The surface covered by the binder lay on a bacterial SnoaL-like domain protein and consisted of a mostly nonpolar helical face, the loop leading into it, and a few neighbouring segments. The binder was a 112-residue nanobody (VHH), numbered here sequentially along its chain, as is the target. All structures and outcomes below were computed predictions, and none was tested by experiment.

Target sequence: MSDTSGQTVNRFLNALHAKDVPAALEQVSENAQITVFPMQIRKGPKLVIDTLLTDIVRAFPDVLITVRNVISVGNVAVAEFKLEGTQSADFLGAINQEKHLDLDTAWRFTVEAGAITGIDAYWCQNQLYRRLAIKRQDHVTIV

Starting nanobody sequence: EVQLVESGGGLVQAGGSLRLSCVASGISLSRSMQAWYRQPPGNERDWVATIRGPIADYADSVKGRFTVSRDNAKNTLYLQMNSLEPEDTATYYCWDFRDDIWGQGTLVTVSS

Computed backbone of the complex, before any changes:
């Protein structure tokens, strides 16, 4: 019996919790498609998740991942988790003010042959902006 | 202040070439990852190409035809588009990861 999609996702999240970005990326296929809805990134390459995880650990070296739920059905798993930490570098347009982040997020994973082939990440950008005291909330990106 | 401005779009016949530019002001492109996206008329914004340091990735539909590059001295991102097809018709946007900011776009129309 091969790993369930939930088991693969749990290895990914455990690696991120350990701040081991290379280990998390080992779970991700080179051909993976990465969507980050709050950043309006759709169907991007693996480099997108590489950069996002790297920047999370860089900007929040004390990052804490609290997994609330992992729901797995066939080759799809949805992880609901919280990211917490104290900002120590600029992050996604937020200038470092050493604020505390607690961000609720849900990531939808597609897993094939034991490797993640898709990530769709969701969070409320307004939650991020309020926690990091960013004044770019009135900046509207045309889609 | 902080902005990205695309240019170089226009009308071109199929098989032709265009070079798009994205000039950044108020931020430095060299410390981040950038991407080109395109939005065909009436459709969603689709990924085209990504660059971070020496690494560049391309959507399958443009591999071998498009090349992304960056000139750090000019703080400018480029997209060289060769062998253009009518399916490449779209508004092309540049995006910077570090600041999570998009340009306003430049329209490319490829006629058959």
């Amino acid at each position: 019996m091969s790993d369930t999609s939930g088991q693969t996702v749990n290895r990914f999240l455990n690696a991120l919790h350990a701040k081991d970005v290379p280990a998390a990326l080992e779970q991700v296929s080179e051909n993976a498609q990465i969507t980050v809805f709050p950043m309006q990134i759709r169907k991007g390459p693996k480099l997108v998740i590489d950069t996002l995880l790297t920047d999370i650990v860089r900007a929040f070296p004390d990052v804490l991942i609290t997994v609330r739920n992992v729901i797995s059905v066939g080759n799809v798993a949805v992880a609901e988790f919280k990211l917490e930490g104290t900002q120590s570098a600029d992050f996604l347009g937020a200038i470092n003010q050493e604020k505390h982040l607690d961000l609720d997020t849900a990531w939808r994973f597609t897993v094939e042959a034991g490797a993640i082939t898709g990530i769709d990440a969701y969070w409320c950008q307004n939650q991020l902006y309020r926690r990091l005291a960013i004044k770019r909330q009135d900046h509207v990106t045309i889609v | 202040e902080v902005q990205l401005v695309e240019s170089g779009g226009g009308l071109v016949q199929a098989g032709g070439s265009l070079r798009l530019s994205c000039v950044a002001s108020g931020i430095s492109l060299s410390r981040s990852m950038q991407a080109w996206y395109r939005q065909p008329p009436g459709n969603e914004r689709d990924w085209v190409a990504t660059i971070r340091g020496p690494i560049a990735d391309y959507a399958d539909s443009v591999k071998g035809r498009f090349t992304v590059s960056r000139d750090n001295a000019k703080n400018t991102l480029y997209l060289q588009m060769n062998s253009l097809e009518p399916e490449d018709t779209a508004t092309y946007y540049c995006w910077d990861f570090r600041d999570d900011i998009w340009g306003q776009g430049t329209l490319v129309t490829v006629s058959s």

In the starting model, the nanobody's CDR1 and CDR2 lay against the target helix around Leu47 and Thr51, its framework met the target stretch from Gln40 to Pro45, and CDR3 reached target Met39 and the loop carrying Leu92 and Gly93. Each trial altered the working design, meaning the best design up to that point. All substitutions were in the nanobody.

In trial 1, the predicted change in binding for Arg52Phe was a large decrease. In CDR2, Arg52 had packed against target Leu47, formed a salt bridge with Asp50 and hydrogen bonded to Thr51. The variant could not be placed reliably on the target. Phenylalanine can cover a leucine but offers neither charge nor a side-chain hydrogen bond, which probably made it a poor match for this partly polar spot.

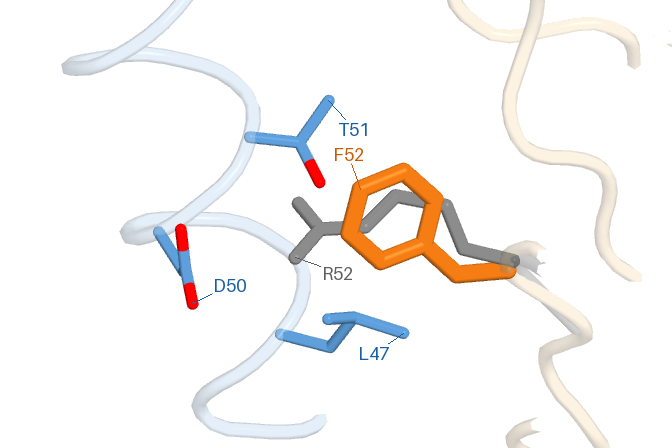
Arg52Phe overlaid on the earlier pose near target Leu47, Asp50 and Thr51, with the old side chain gray, the new one orange and target residues blue. Here and below, any dashes link polar atoms that lie close in one sampled model; the discussion ignores those that don't recur across predictions.

In trial 2, the Met33Ser variant was predicted to associate with the target far less readily than the working design. Met33, in CDR1, had rested on target Leu47, Val48 and Thr51. No dependable model of the complex emerged, but a short, polar serine would likely have left that patch uncovered.

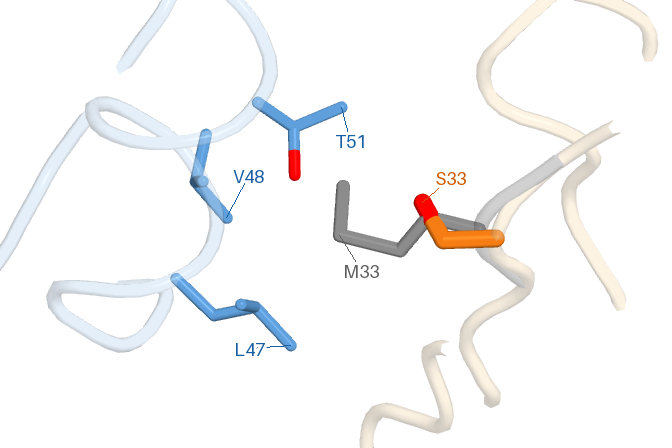
Met33Ser overlaid on the earlier pose, with target Leu47, Val48 and Thr51.

In trial 3, Asp99Asn behaved in the prediction as an improved binder and became the working design. This CDR3 position gave up a backbone hydrogen bond to target Arg136 and now only grazed Leu92 and Gly93. Those contacts did not explain the gain, although the amide removed a negative charge while preserving the side chain's shape.

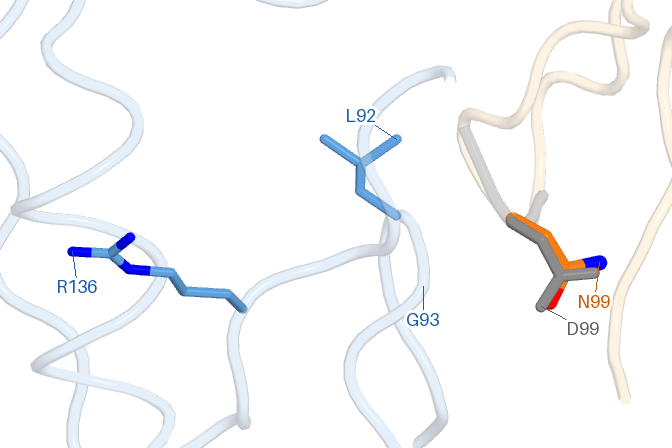
Asp99Asn with target Leu92, Gly93 and Arg136.

In trial 4, predicted binding fell sharply with Met33Thr + Arg52Val + Trp95Val + Phe97Asn, and the binding mode became uncertain. Besides the helix contacts of Met33 and Arg52, these substitutions affected two CDR3 aromatics: Trp95 had packed on target Met39 and Ile41, and Phe97 on Met39, Thr51, Leu52, Asp55 and Leu92. All four replacements were smaller, so lost packing was plausible, but no single one could be blamed.

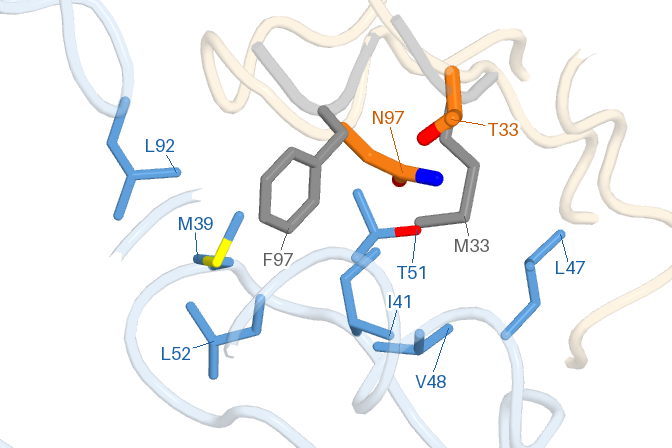
Phe97Asn and Met33Thr overlaid on the earlier pose, with target Met39, Leu47, Thr51 and Leu52.

In trial 5, the target was expected to bind the Asn99Val variant much less readily than the working design, and no convincing complex was found. Asn99 had only brushed target Leu92 and Gly93, too little contact to account for the drop. Aspartate and asparagine both suit tight turns, whereas β-branched valine does not, so the shape of CDR3 may have suffered.

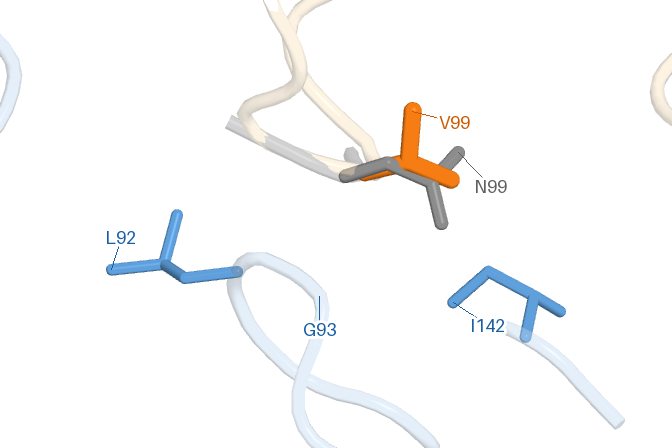
Asn99Val with target Leu92, Gly93 and Ile142.

In trial 6, Met33Tyr was modelled as a severely compromised binder, with no trustworthy position on the target. Flexible methionine had fitted against target Leu47, Val48 and Thr51, where a broad, rigid ring may have lacked room. Taken with serine, this suggested that the site was selective about size in both directions.

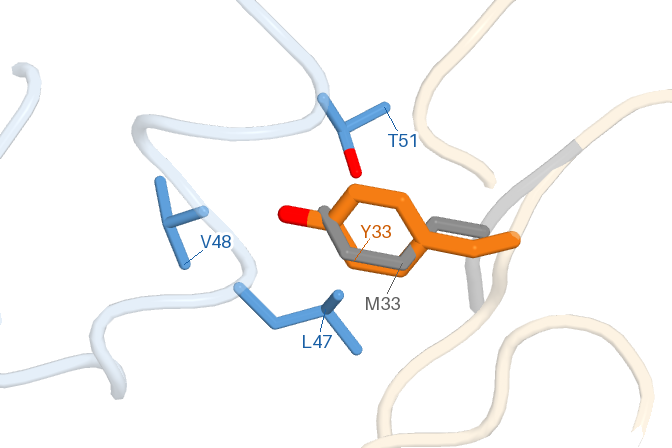
Met33Tyr overlaid on the earlier pose, with target Leu47, Val48 and Thr51.

In trial 7, Asp100Arg brought a large decrease in predicted binding. In CDR3, Asp100 had packed on target Met39 and Leu92 and hydrogen bonded to Gln125. Arginine packed on Leu92 and Gln125 and hydrogen bonded to Tyr129 and the Pro38 backbone, but it left Met39, and the nanobody's Trp102 lost contact with target Ile41. The long, positive side chain may have disturbed the surrounding nonpolar packing by more than its new bonds repaid.

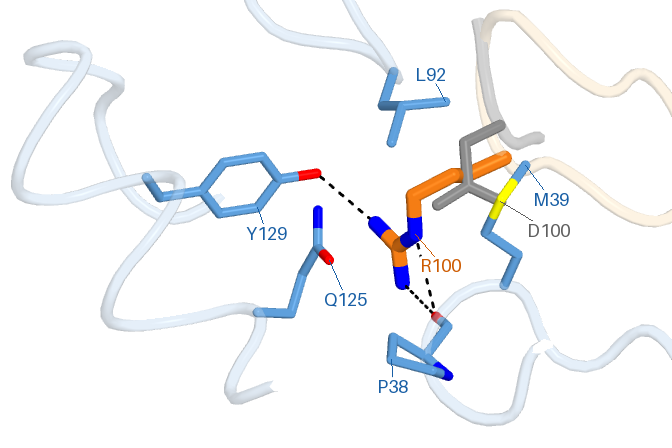
Asp100Arg with target Pro38, Met39, Leu92, Gln125 and Tyr129.

In trial 8, the Arg98Ser variant was computed to associate less readily than the working design. Arg98, in CDR3, had a mixed environment, forming a salt bridge with target Asp55 while lying against the like-charged Arg58. Serine kept only the backbone-to-backbone hydrogen bonds with Leu92 and Gly93. Since an attraction and a repulsion disappeared together, the contacts gave no clear cause.

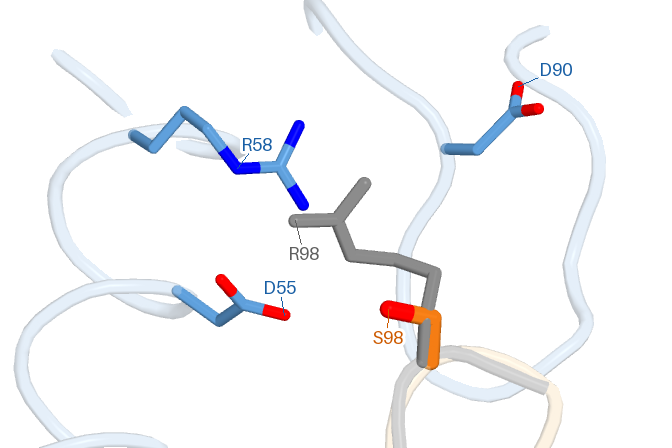
Arg98Ser with target Asp55, Arg58 and Asp90.

In trial 9, Met33Leu + Phe97Val + Arg98Gln + Asn99Tyr behaved as a badly weakened binder in the prediction, and its placement was unresolved. The set altered the CDR1 contact with the target helix and three consecutive CDR3 residues facing target Asp55, Leu92 and Gly93. Valine could hardly have spanned everything Phe97 touched, but the individual effects were not separable.

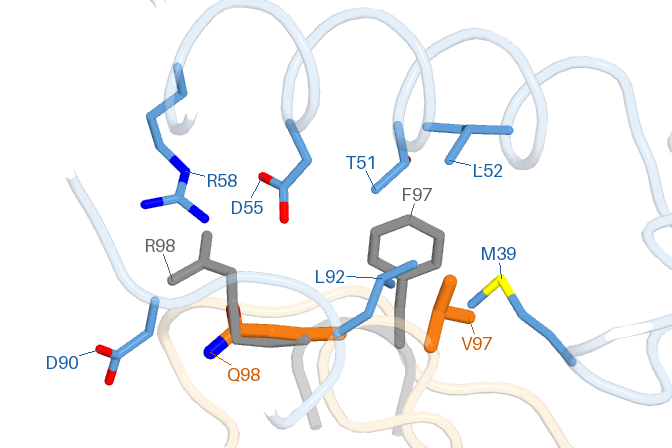
Arg98Gln and Phe97Val overlaid on the earlier pose, with target Met39, Asp55, Arg58 and Leu92.

In trial 10, the computed effect of Thr50Val + Asp57Tyr + Phe97Pro + Asn99Ser was a steep loss of binding, again without a reliable complex. Thr50 and Asp57, both in CDR2, had packed on target Pro45. Proline removed the Phe97 ring and would also have constrained the CDR3 backbone, making it a reasonable suspect, though an unproven one.

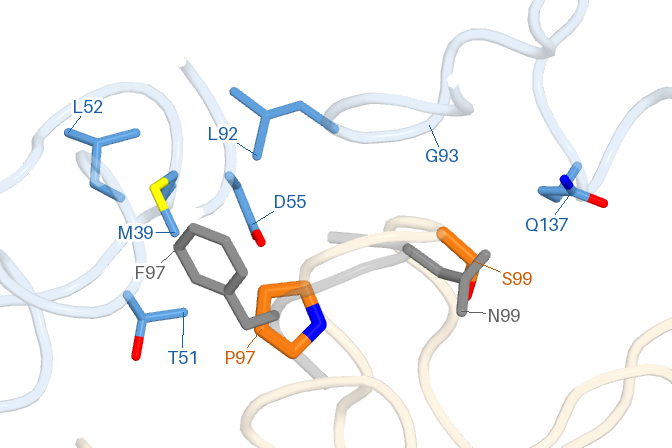
Phe97Pro and Asn99Ser with target Met39, Leu52, Leu92 and Gly93.

In trial 11, the Trp95Glu variant was predicted to engage the target far less readily than the working design. Tryptophan had laid its large ring against target Met39 and Ile41. The variant's binding mode was undefined, but a carboxylate would probably be costly to bury against two hydrophobic side chains.

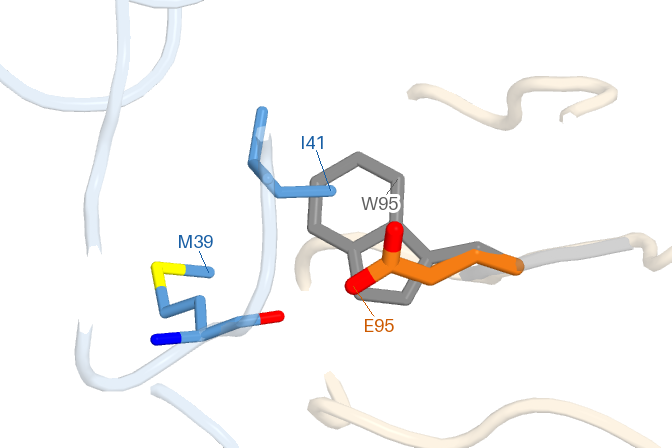
Trp95Glu overlaid on the earlier pose, with target Met39 and Ile41.

In trial 12, Arg31Asn + Met33Leu + Ala56Leu + Asp100Asn was modelled as an improved binder, and all four substitutions entered the working design. Positions 31 in CDR1 and 56 in CDR2 had no stable target contact before or after. Leu33 kept target Leu47 and Thr51 but not Val48, while Asn100 kept Met39 and Leu92 but lost the hydrogen bond to Gln125. The nanobody's Asp57 also left target Pro45. These losses did not explain the gain, which could be credited only to the set.

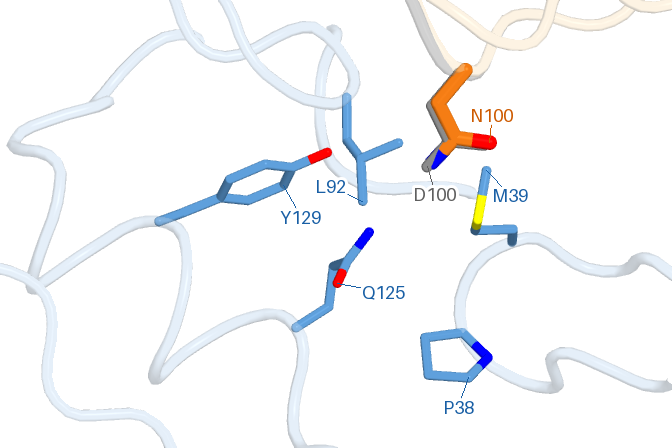
Asp100Asn with target Pro38, Met39, Leu92, Gln125 and Tyr129.

In trial 13, Arg52Lys left predicted binding about the same, and arginine was retained. Lysine preserved the packing on target Leu47 and the hydrogen bond to Thr51 but lost the salt bridge to Asp50. That bridge therefore seemed dispensable when a long, positive side chain still made the other two contacts.

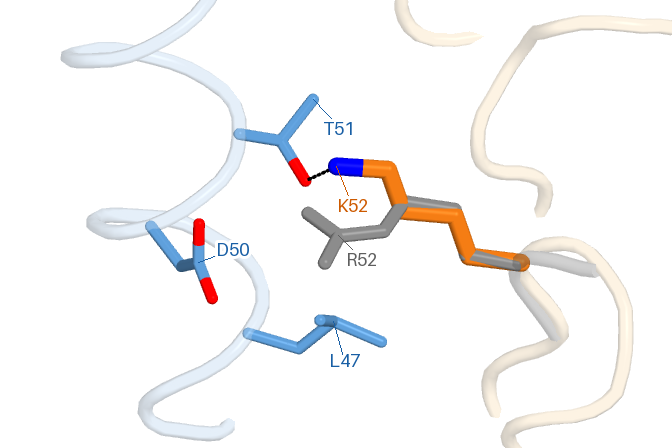
Arg52Lys with target Leu47, Asp50 and Thr51.

In trial 14, the target was expected to associate less readily with the Arg98Tyr variant than with the working design. Tyrosine lost arginine's contacts with target Asp55 and Arg58, and of the backbone hydrogen bonds to Leu92 and Gly93 it kept only the latter. The nanobody's Leu33 gained contact with target Val48, yet the bulky ring may have pulled CDR3 out of its backbone pairing.

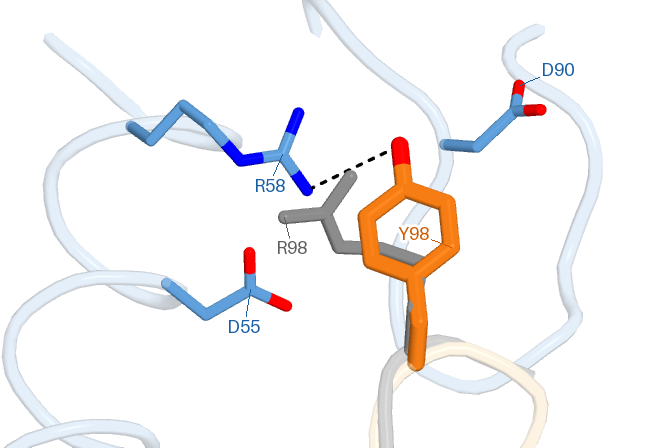
Arg98Tyr with target Asp55, Arg58 and Asp90.

In trial 15, Thr50Asn behaved as a compromised binder in the calculation. Asparagine still packed on target Pro45, but two framework contacts vanished: the hydrogen bond from Tyr37 to the target's Arg42 backbone, and the packing of Trp47 on target Gly44. A small change in shape apparently shifted how the framework sat on this loop.

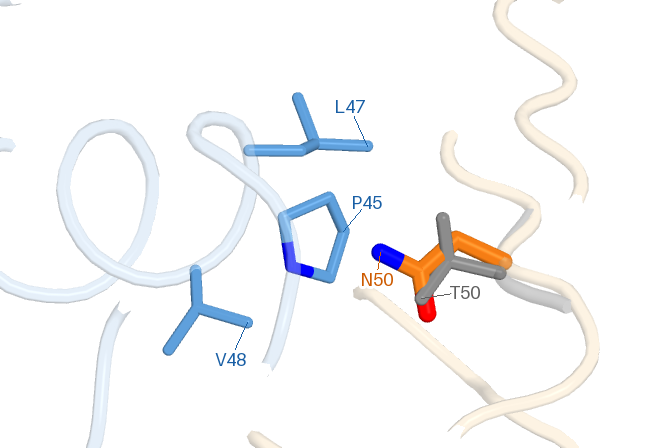
Thr50Asn with target Pro45, Leu47 and Val48.

In trial 16, predicted binding increased with Arg98Ala, which was carried into the working design. Alanine kept both backbone hydrogen bonds to target Leu92 and Gly93, shed the contacts with Asp55 and Arg58, and allowed the nanobody's Leu33 to reach target Val48. Relief of repulsion from Arg58 could not be the whole reason, since serine had removed it too, albeit in an earlier design. Nor could the Val48 contact, which also came with tyrosine. A small nonpolar residue may simply have supported the backbone pairing best.

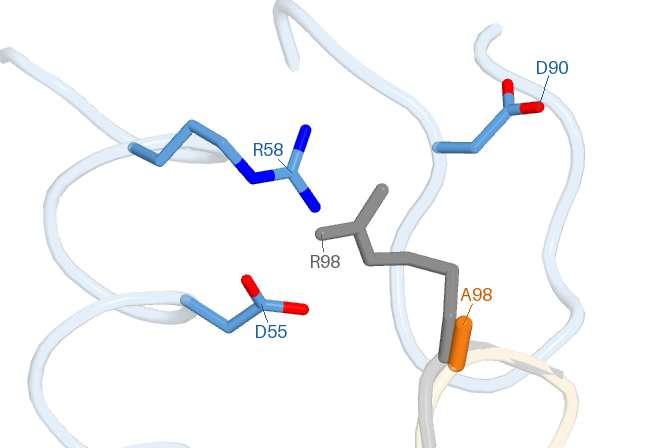
Arg98Ala with target Asp55, Arg58 and Asp90.

In trial 17, the Leu33Asn variant was computed to associate far less readily than the working design and could not be positioned with confidence. Leucine had covered target Leu47, Val48 and Thr51. Because asparagine is similar in size but polar, the result suggested that this patch needed hydrophobicity as well as fit.

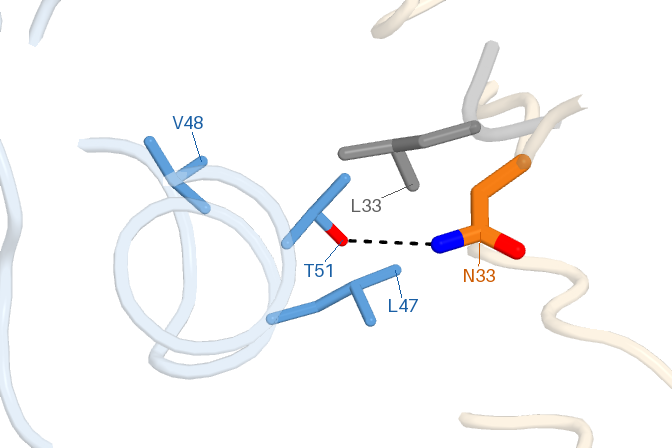
Leu33Asn overlaid on the earlier pose, with target Leu47, Val48 and Thr51.

In trial 18, Arg52Lys, now on the Ala98 background, was modelled as roughly equivalent to the working design and was not adopted. Lysine again held target Leu47 and Thr51 without bridging to Asp50. The nanobody's Ile55 also lost contact with target Leu47, at no evident cost.

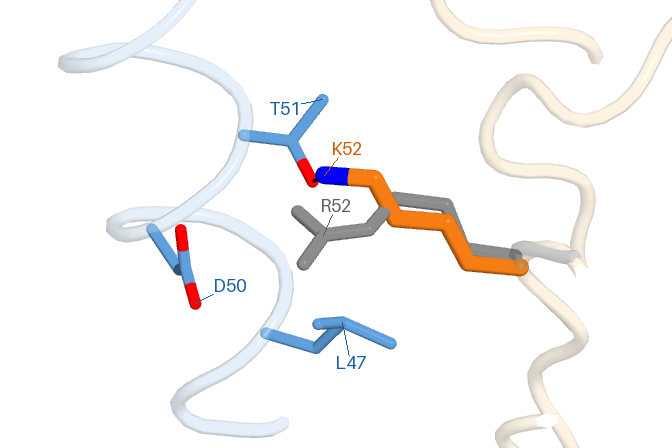
Arg52Lys with target Leu47, Asp50 and Thr51.

The best design overall was the one from trial 16, carrying Arg31Asn + Met33Leu + Ala56Leu + Arg98Ala + Asp99Asn + Asp100Asn. It was predicted to bind far better than the starting nanobody, with a confidently modelled interface.

Final nanobody sequence: EVQLVESGGGLVQAGGSLRLSCVASGISLSNSLQAWYRQPPGNERDWVATIRGPILDYADSVKGRFTVSRDNAKNTLYLQMNSLEPEDTATYYCWDFANNIWGQGTLVTVSS

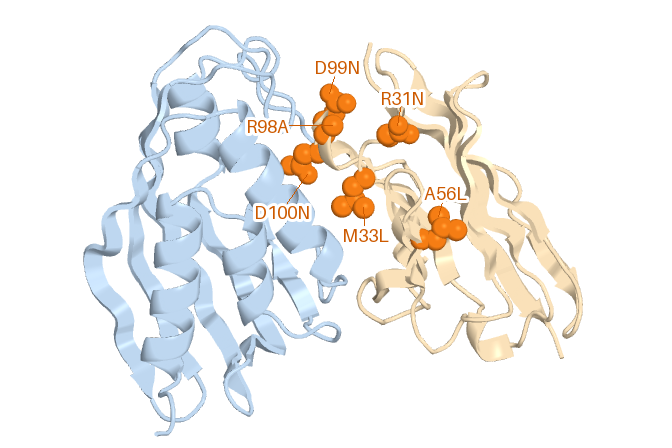
The whole final complex, with the target pale blue, the nanobody pale orange and side chains that differ from the start as orange spheres.

Overall, the predictions favored close nonpolar packing on two target patches. At target Leu47, Val48 and Thr51, they preferred a medium-sized hydrophobic residue at nanobody position 33, leucine or methionine, over serine, asparagine or tyrosine. Around target Met39, they favored keeping the nanobody's aromatic Trp95 and Phe97, although Phe97 was only ever replaced alongside other residues. Position 52 was best served by arginine or lysine, reaching across target Leu47 to Thr51. Thr50 suited target Pro45, with the untested framework residues Tyr37, Glu44, Trp47 and Trp102 holding the adjoining loop.

In CDR3, the predictions favored alanine at 98, with its backbone paired to target Leu92 and Gly93, and asparagine at 99, while a compact aspartate or asparagine fitted at 100. They argued against a charge at 95, phenylalanine at 52, asparagine at 50, serine or tyrosine at 98, valine at 99 and arginine at 100. Salt bridges to target Asp50 and Asp55 appeared optional, and new hydrogen bonds did not make up for lost nonpolar packing.